Engineer: The target is an alpha/beta hydrolase from Nocardia: MTSTPARCRVAELRLRAAVAGRRARVYWPGPTGPPRPLLMLFDIGNPSGAAEFDDLSRTLSATGDFIVFAVRYDLRPEQRQAIESDATRALEWAADHAAELDADSARLLIGGRGAGGALATAVRRMAREQGWPPILRQLMIPTF

The starting antibody Fv is: VH: EVQLVQSGAEVKKPGESLKISCKGSGYTFRFDAIHWVRQAPGQRLEWMGSIYLDSGTEAYNQKFKDRFVFSLDTSVSTAYLQISSLKAEDTAVYYCARSHRFKMDYWGQGTTVTVSS VL: DIQMTQSPSSVSASVGDRVTITCSASQGIYKRLNWYQQKPGKAPKLLIYHVSTLQSGVPSRFSGSGSGTDFTLTISSLQPEDFATYYCQYAIALITTFGGGTKLEIK

Analyst: All structures and effects on binding here are a model's predictions, not measured results.

Engineer: Numbering each chain sequentially, the first step puts leucine in place of HC Ala59, aspartate in place of HC Phe102 and glycine in place of LC Ile29. Phe102 rests on target Ala99 and Glu100, while the others only graze the target. Could this boost binding?

Analyst: No, it is predicted to reduce binding, so the start remains the working design. Leu59 reaches target Leu13, but Asp102 brings a negative charge beside target Glu100. Repulsion is a plausible cause, though no mutation is isolated.

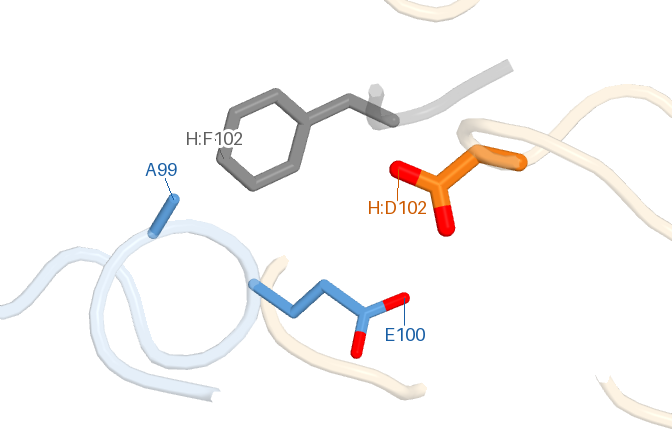
Aspartate in place of HC Phe102, with the old side chain gray, the new one orange, and target Ala99 and Glu100 blue. Dashes in these pictures mark polar contacts in a single prediction; the text counts only contacts that most of the models share.

Engineer: Take threonine in place of both HC Asp54 and LC Tyr30, and methionine in place of LC Leu94. Asp54 hydrogen-bonds to target His97, Tyr30 lies along target Thr32, Gly33 and Pro34, and Leu94 nestles among target Leu13, Val26, Trp28 and Leu101. Would that tighten or loosen the grip?

Analyst: Loosen it greatly, by prediction. No reliable bound structure emerges, so contacts cannot show which mutation matters.

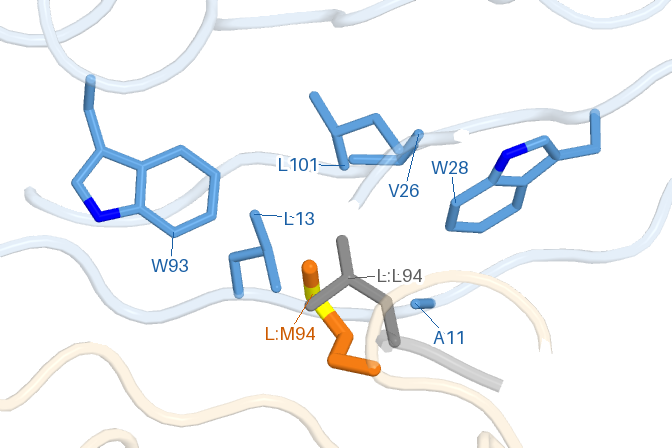
Methionine in place of LC Leu94, with target Ala11, Leu13, Val26, Trp28, Trp93 and Leu101.

Engineer: LC Ile92 touches target Trp28 and Asp102. Should asparagine in its place be avoided?

Analyst: In this design, yes; predicted binding drops. Asn92 hydrogen-bonds to target Asp102, which perhaps fails to repay the lost packing against Trp28.

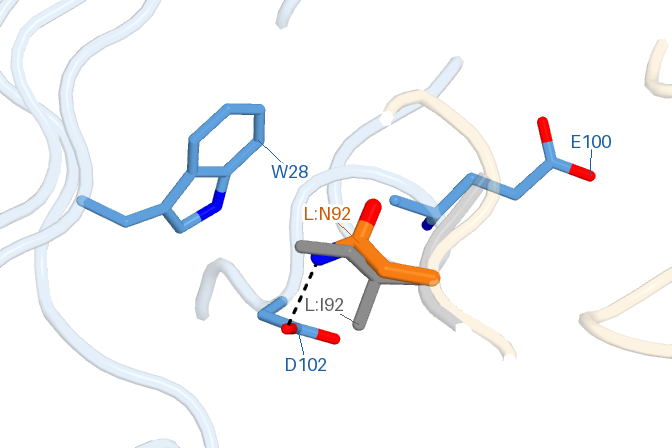
Asparagine in place of LC Ile92, with target Trp28, Glu100 and Asp102.

Engineer: Consider isoleucine in place of HC Tyr52, tyrosine in place of HC Phe102 and phenylalanine in place of LC Tyr30. The original rings meet the target at Trp93 and His97, at Ala99 and Glu100, and from Thr32 to Pro34, respectively. Tell me whether this variant gains or loses affinity.

Analyst: It is predicted to lose a great deal. Two mutations merely add or remove a hydroxyl, yet the model finds no convincing complex, leaving the cause open.

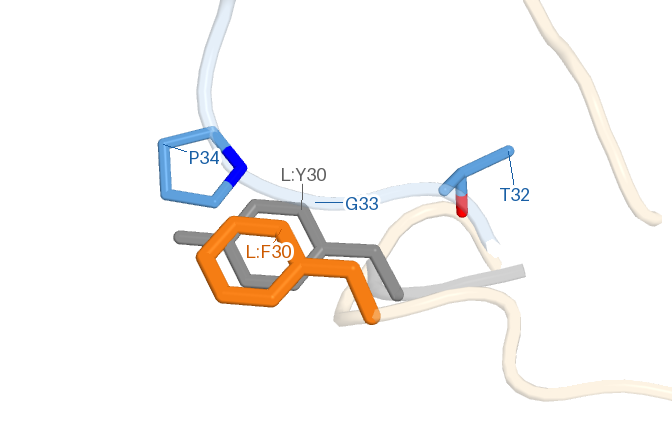
Phenylalanine in place of LC Tyr30, with target Thr32, Gly33 and Pro34.

Engineer: HC Asp54 bonds to target His97, and LC Gly28 pairs backbones with target Thr32. Could serine in place of Asp54 and phenylalanine in place of Gly28 strengthen binding?

Analyst: No, it is expected to weaken sharply. Ser54 hardly reaches His97, and Phe28 leans on Thr32 without the backbone bond. Either loss could matter, and glycine may allow a loop shape that phenylalanine resists.

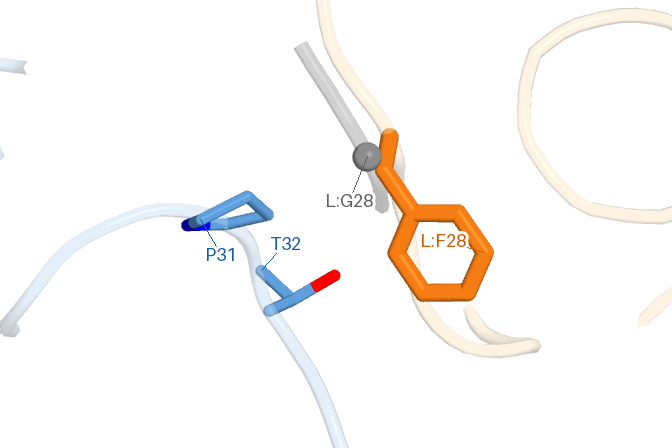
Phenylalanine in place of LC Gly28, with target Pro31 and Thr32.

Engineer: HC Phe31 sits against target Asp96 and His97, and HC Thr57 against target Leu13 and Trp93. Would lysine in place of Phe31 and methionine in place of Thr57 tighten or loosen the grip?

Analyst: Tighten it, the model suggests, and this becomes the working design. Lys31 forms a salt bridge with Asp96, while Met57 keeps both threonine contacts. Opposite charges and a longer nonpolar side chain may each help.

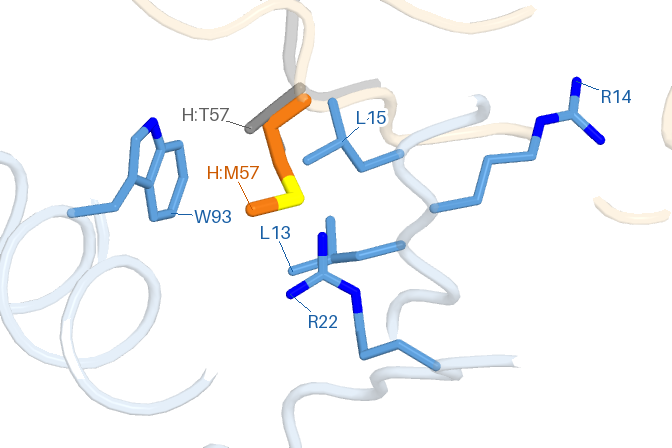
Methionine in place of HC Thr57, with target Leu13, Arg14, Leu15, Arg22 and Trp93.

Engineer: LC Ile95 now covers target Arg9, Val10, Ala11 and Trp28. Should leucine in its place be avoided?

Analyst: No, it boosts predicted binding and joins the working design. Leu95 touches the same residues, so contacts don't explain the gain; its different branching may fit these strands better.

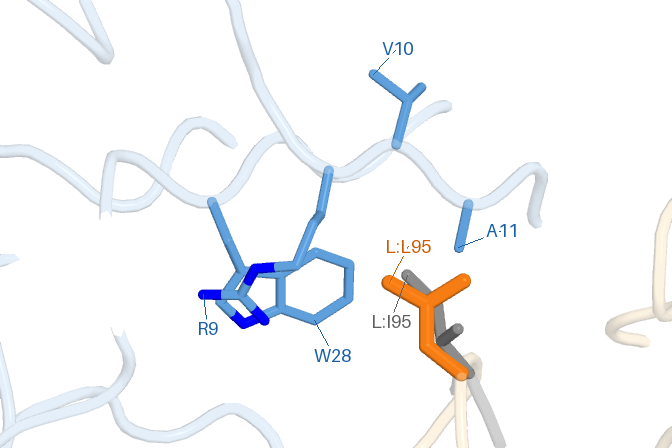
Leucine in place of LC Ile95, with target Arg9, Val10, Ala11 and Trp28.

Engineer: HC Asp54 now hydrogen-bonds to target Trp93 and His97, close to the like-charged Asp96. LC Tyr90 bonds to target Arg9 and Thr32. With serine in place of Asp54 and phenylalanine in place of Tyr90, does affinity rise or fall?

Analyst: Predicted affinity falls steeply. Ser54 has no lasting contact, and Phe90, lacking the hydroxyl, only brushes its partners. Losing hydrogen bonds at both sites probably outweighs any relief from repulsion.

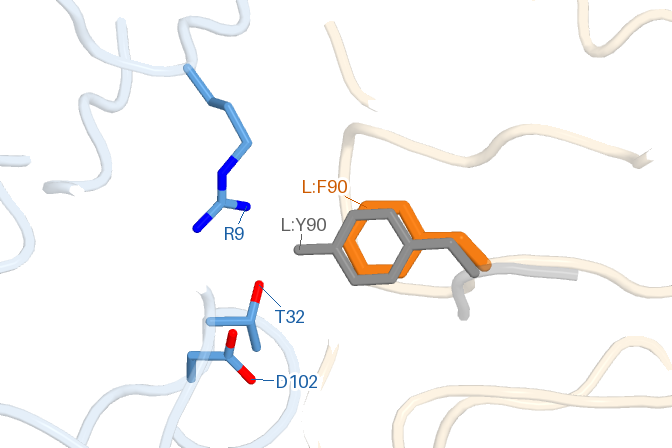
Phenylalanine in place of LC Tyr90, with target Arg9, Thr32 and Asp102.

Engineer: LC Ala93 touches and pairs backbones with target Glu100, and LC Leu94 contacts target Ala11, Leu13, Val26, Trp28 and Leu101. Could valine in place of Ala93 and glutamine in place of Leu94 improve binding?

Analyst: No, a large drop is expected. Val93 loses the backbone bond, and Gln94 retains only Trp28. A polar amide presumably suits this greasy patch poorly, though valine may share the blame.

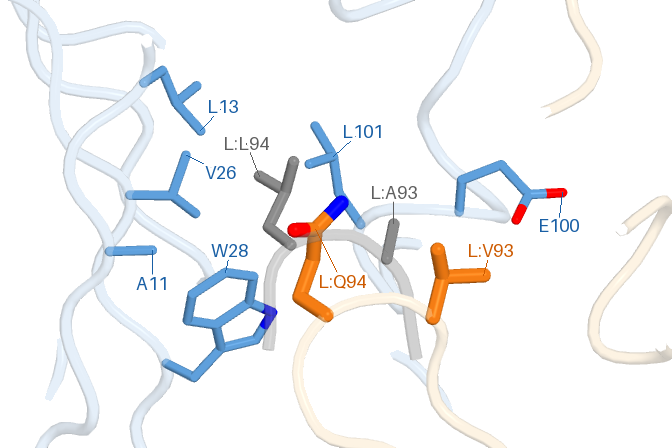
Glutamine in place of LC Leu94 and valine in place of LC Ala93, with target Ala11, Leu13, Val26, Trp28, Glu100 and Leu101.

Engineer: HC Lys31 pairs with target Asp96, and HC Phe102 rests on target Ala99 and Glu100. How would asparagine in place of Lys31 and histidine in place of Phe102 alter the grip?

Analyst: They are predicted to loosen it. His102 hydrogen-bonds to target Asp102 and the Ala99 backbone, but neutral Asn31 gives up the salt bridge, which may cost more.

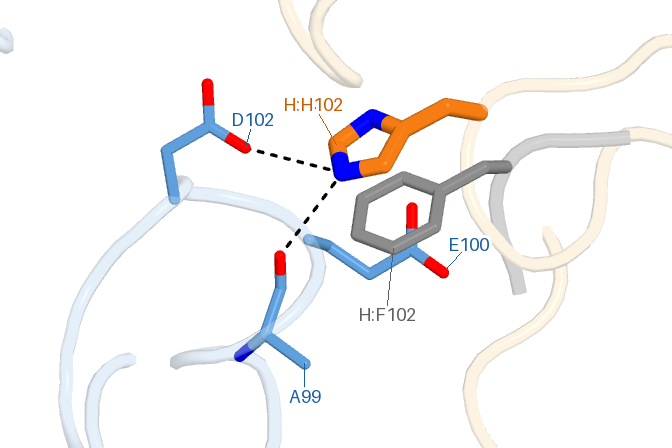
Histidine in place of HC Phe102, with target Ala99, Glu100 and Asp102.

Engineer: Should histidine in place of HC Phe102, beside target Ala99 and Glu100, be avoided when paired with arginine in place of LC Tyr30, which spans target Thr32 to Pro34?

Analyst: Yes, predicted binding drops heavily. His102 keeps only Glu100, and Arg30 misses Pro34. Aromatic rings often stack well on proline, so that loss may contribute.

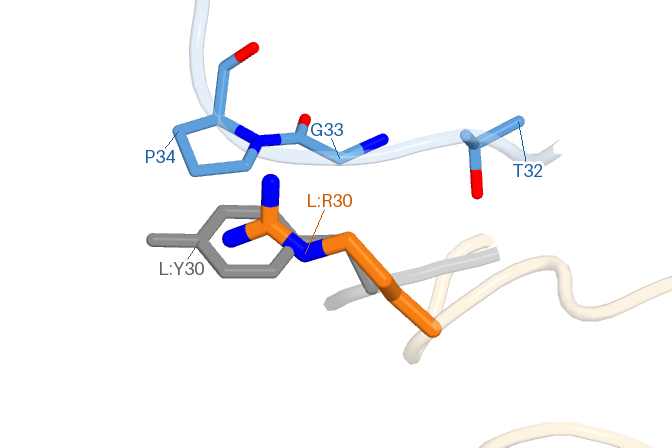
Arginine in place of LC Tyr30, with target Thr32, Gly33 and Pro34.

Engineer: HC Tyr52 contacts target Trp93 and His97, and LC Ile92 contacts target Trp28 and Asp102. Tell me whether phenylalanine in place of Tyr52, with asparagine in place of Ile92, gains or loses affinity.

Analyst: It gains predicted affinity, and both enter the working design. Phe52 keeps its neighbours without the hydroxyl, while Asn92 only skims the target. Asparagine alone hurt earlier, so Phe52 or the changed background may be responsible; the contacts don't settle it.

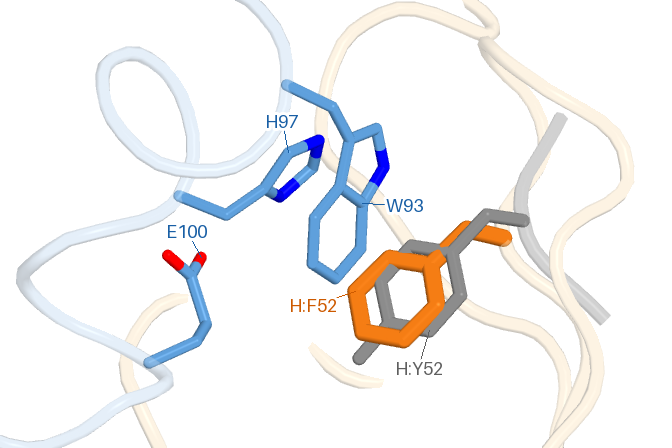
Phenylalanine in place of HC Tyr52, with target Trp93, His97 and Glu100.

Engineer: On HC, take serine in place of Phe29, leucine in place of Ala33 and aspartate in place of Glu58. Only Glu58 steadily touches the target, through a backbone bond to Arg14. Could these boost binding?

Analyst: Yes, they are expected to, and all carry forward. Leu33 reaches target Glu100, Asp58 adds a salt bridge to the backbone bond with Arg14, and Ser29 stays clear. Added packing and a better-placed charge could both contribute.

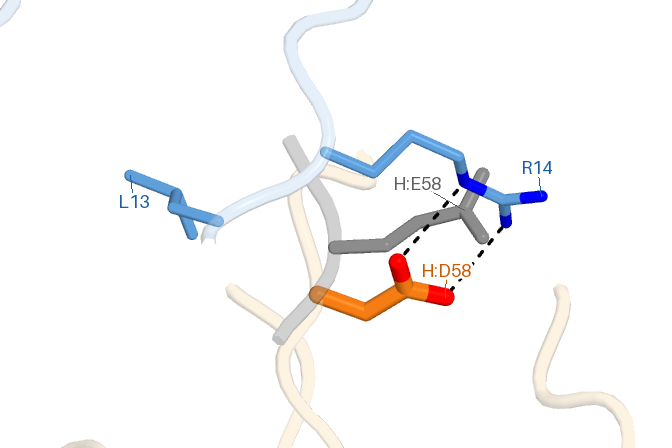
Aspartate in place of HC Glu58, with target Leu13 and Arg14.

Engineer: HC Leu33, Phe52 and Phe102 all touch target Glu100; Phe52 also meets target Trp93 and His97, and Phe102 target Asp102. Would glutamate in place of Leu33, histidine in place of Phe52 and leucine in place of Phe102 tighten or loosen the grip?

Analyst: Loosen it severely, in the prediction. No trustworthy complex forms, so repulsion between Glu33 and Glu100 is only a guess.

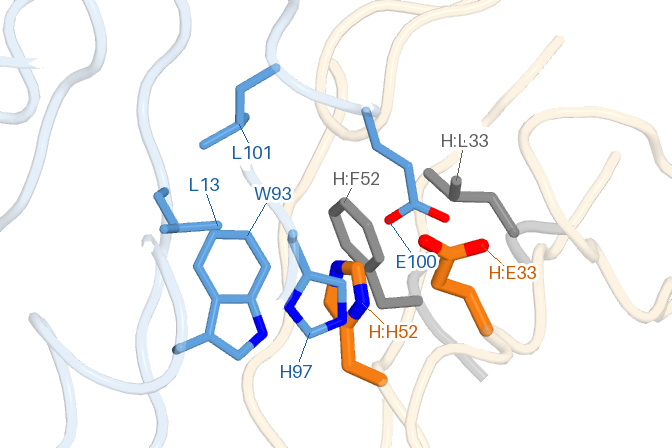
Histidine in place of HC Phe52 and glutamate in place of HC Leu33, with target Leu13, Trp93, His97, Glu100 and Leu101.

Engineer: Which design is best overall?

Analyst: The working design, predicted to bind far better than the start: VH: EVQLVQSGAEVKKPGESLKISCKGSGYTSRKDLIHWVRQAPGQRLEWMGSIFLDSGMDAYNQKFKDRFVFSLDTSVSTAYLQISSLKAEDTAVYYCARSHRFKMDYWGQGTTVTVSS VL: DIQMTQSPSSVSASVGDRVTITCSASQGIYKRLNWYQQKPGKAPKLLIYHVSTLQSGVPSRFSGSGSGTDFTLTISSLQPEDFATYYCQYANALLTTFGGGTKLEIK

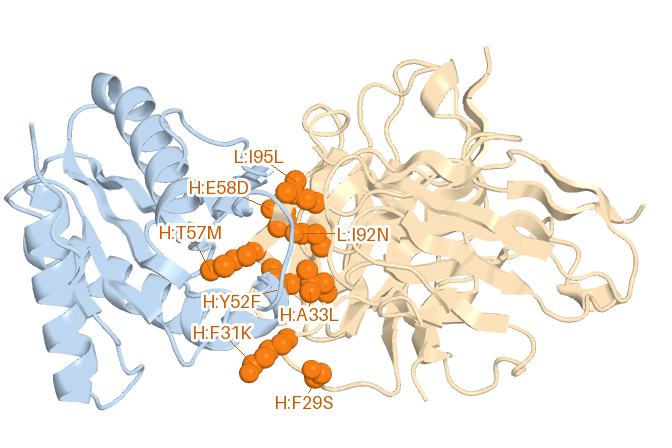
The final complex, with the target pale blue, the binder pale orange and side chains that differ from the start as orange spheres.

Engineer: What does this target want from a binder?

Analyst: The predictions favor leucines at LC 94 and 95 over the target's strands around Trp28, and HC Met57 against target Leu13 and Trp93. They favor aromatic rings on the target too: HC Phe52 at Trp93 and His97, HC Phe102 at Glu100, and LC Tyr30 at Pro34.

The favored polar pairs are HC Lys31 with target Asp96, HC Asp58 with target Arg14, HC Asp54 with target His97, LC Tyr90 with target Arg9, and the LC Gly28 backbone with target Thr32.

The predictions disfavor acids beside target Glu100, a polar residue at LC 94, bulk at LC 28, and replacing HC Asp54, HC Phe102 or LC Tyr30. Most of that evidence comes from combined mutations, so each position's share remains uncertain.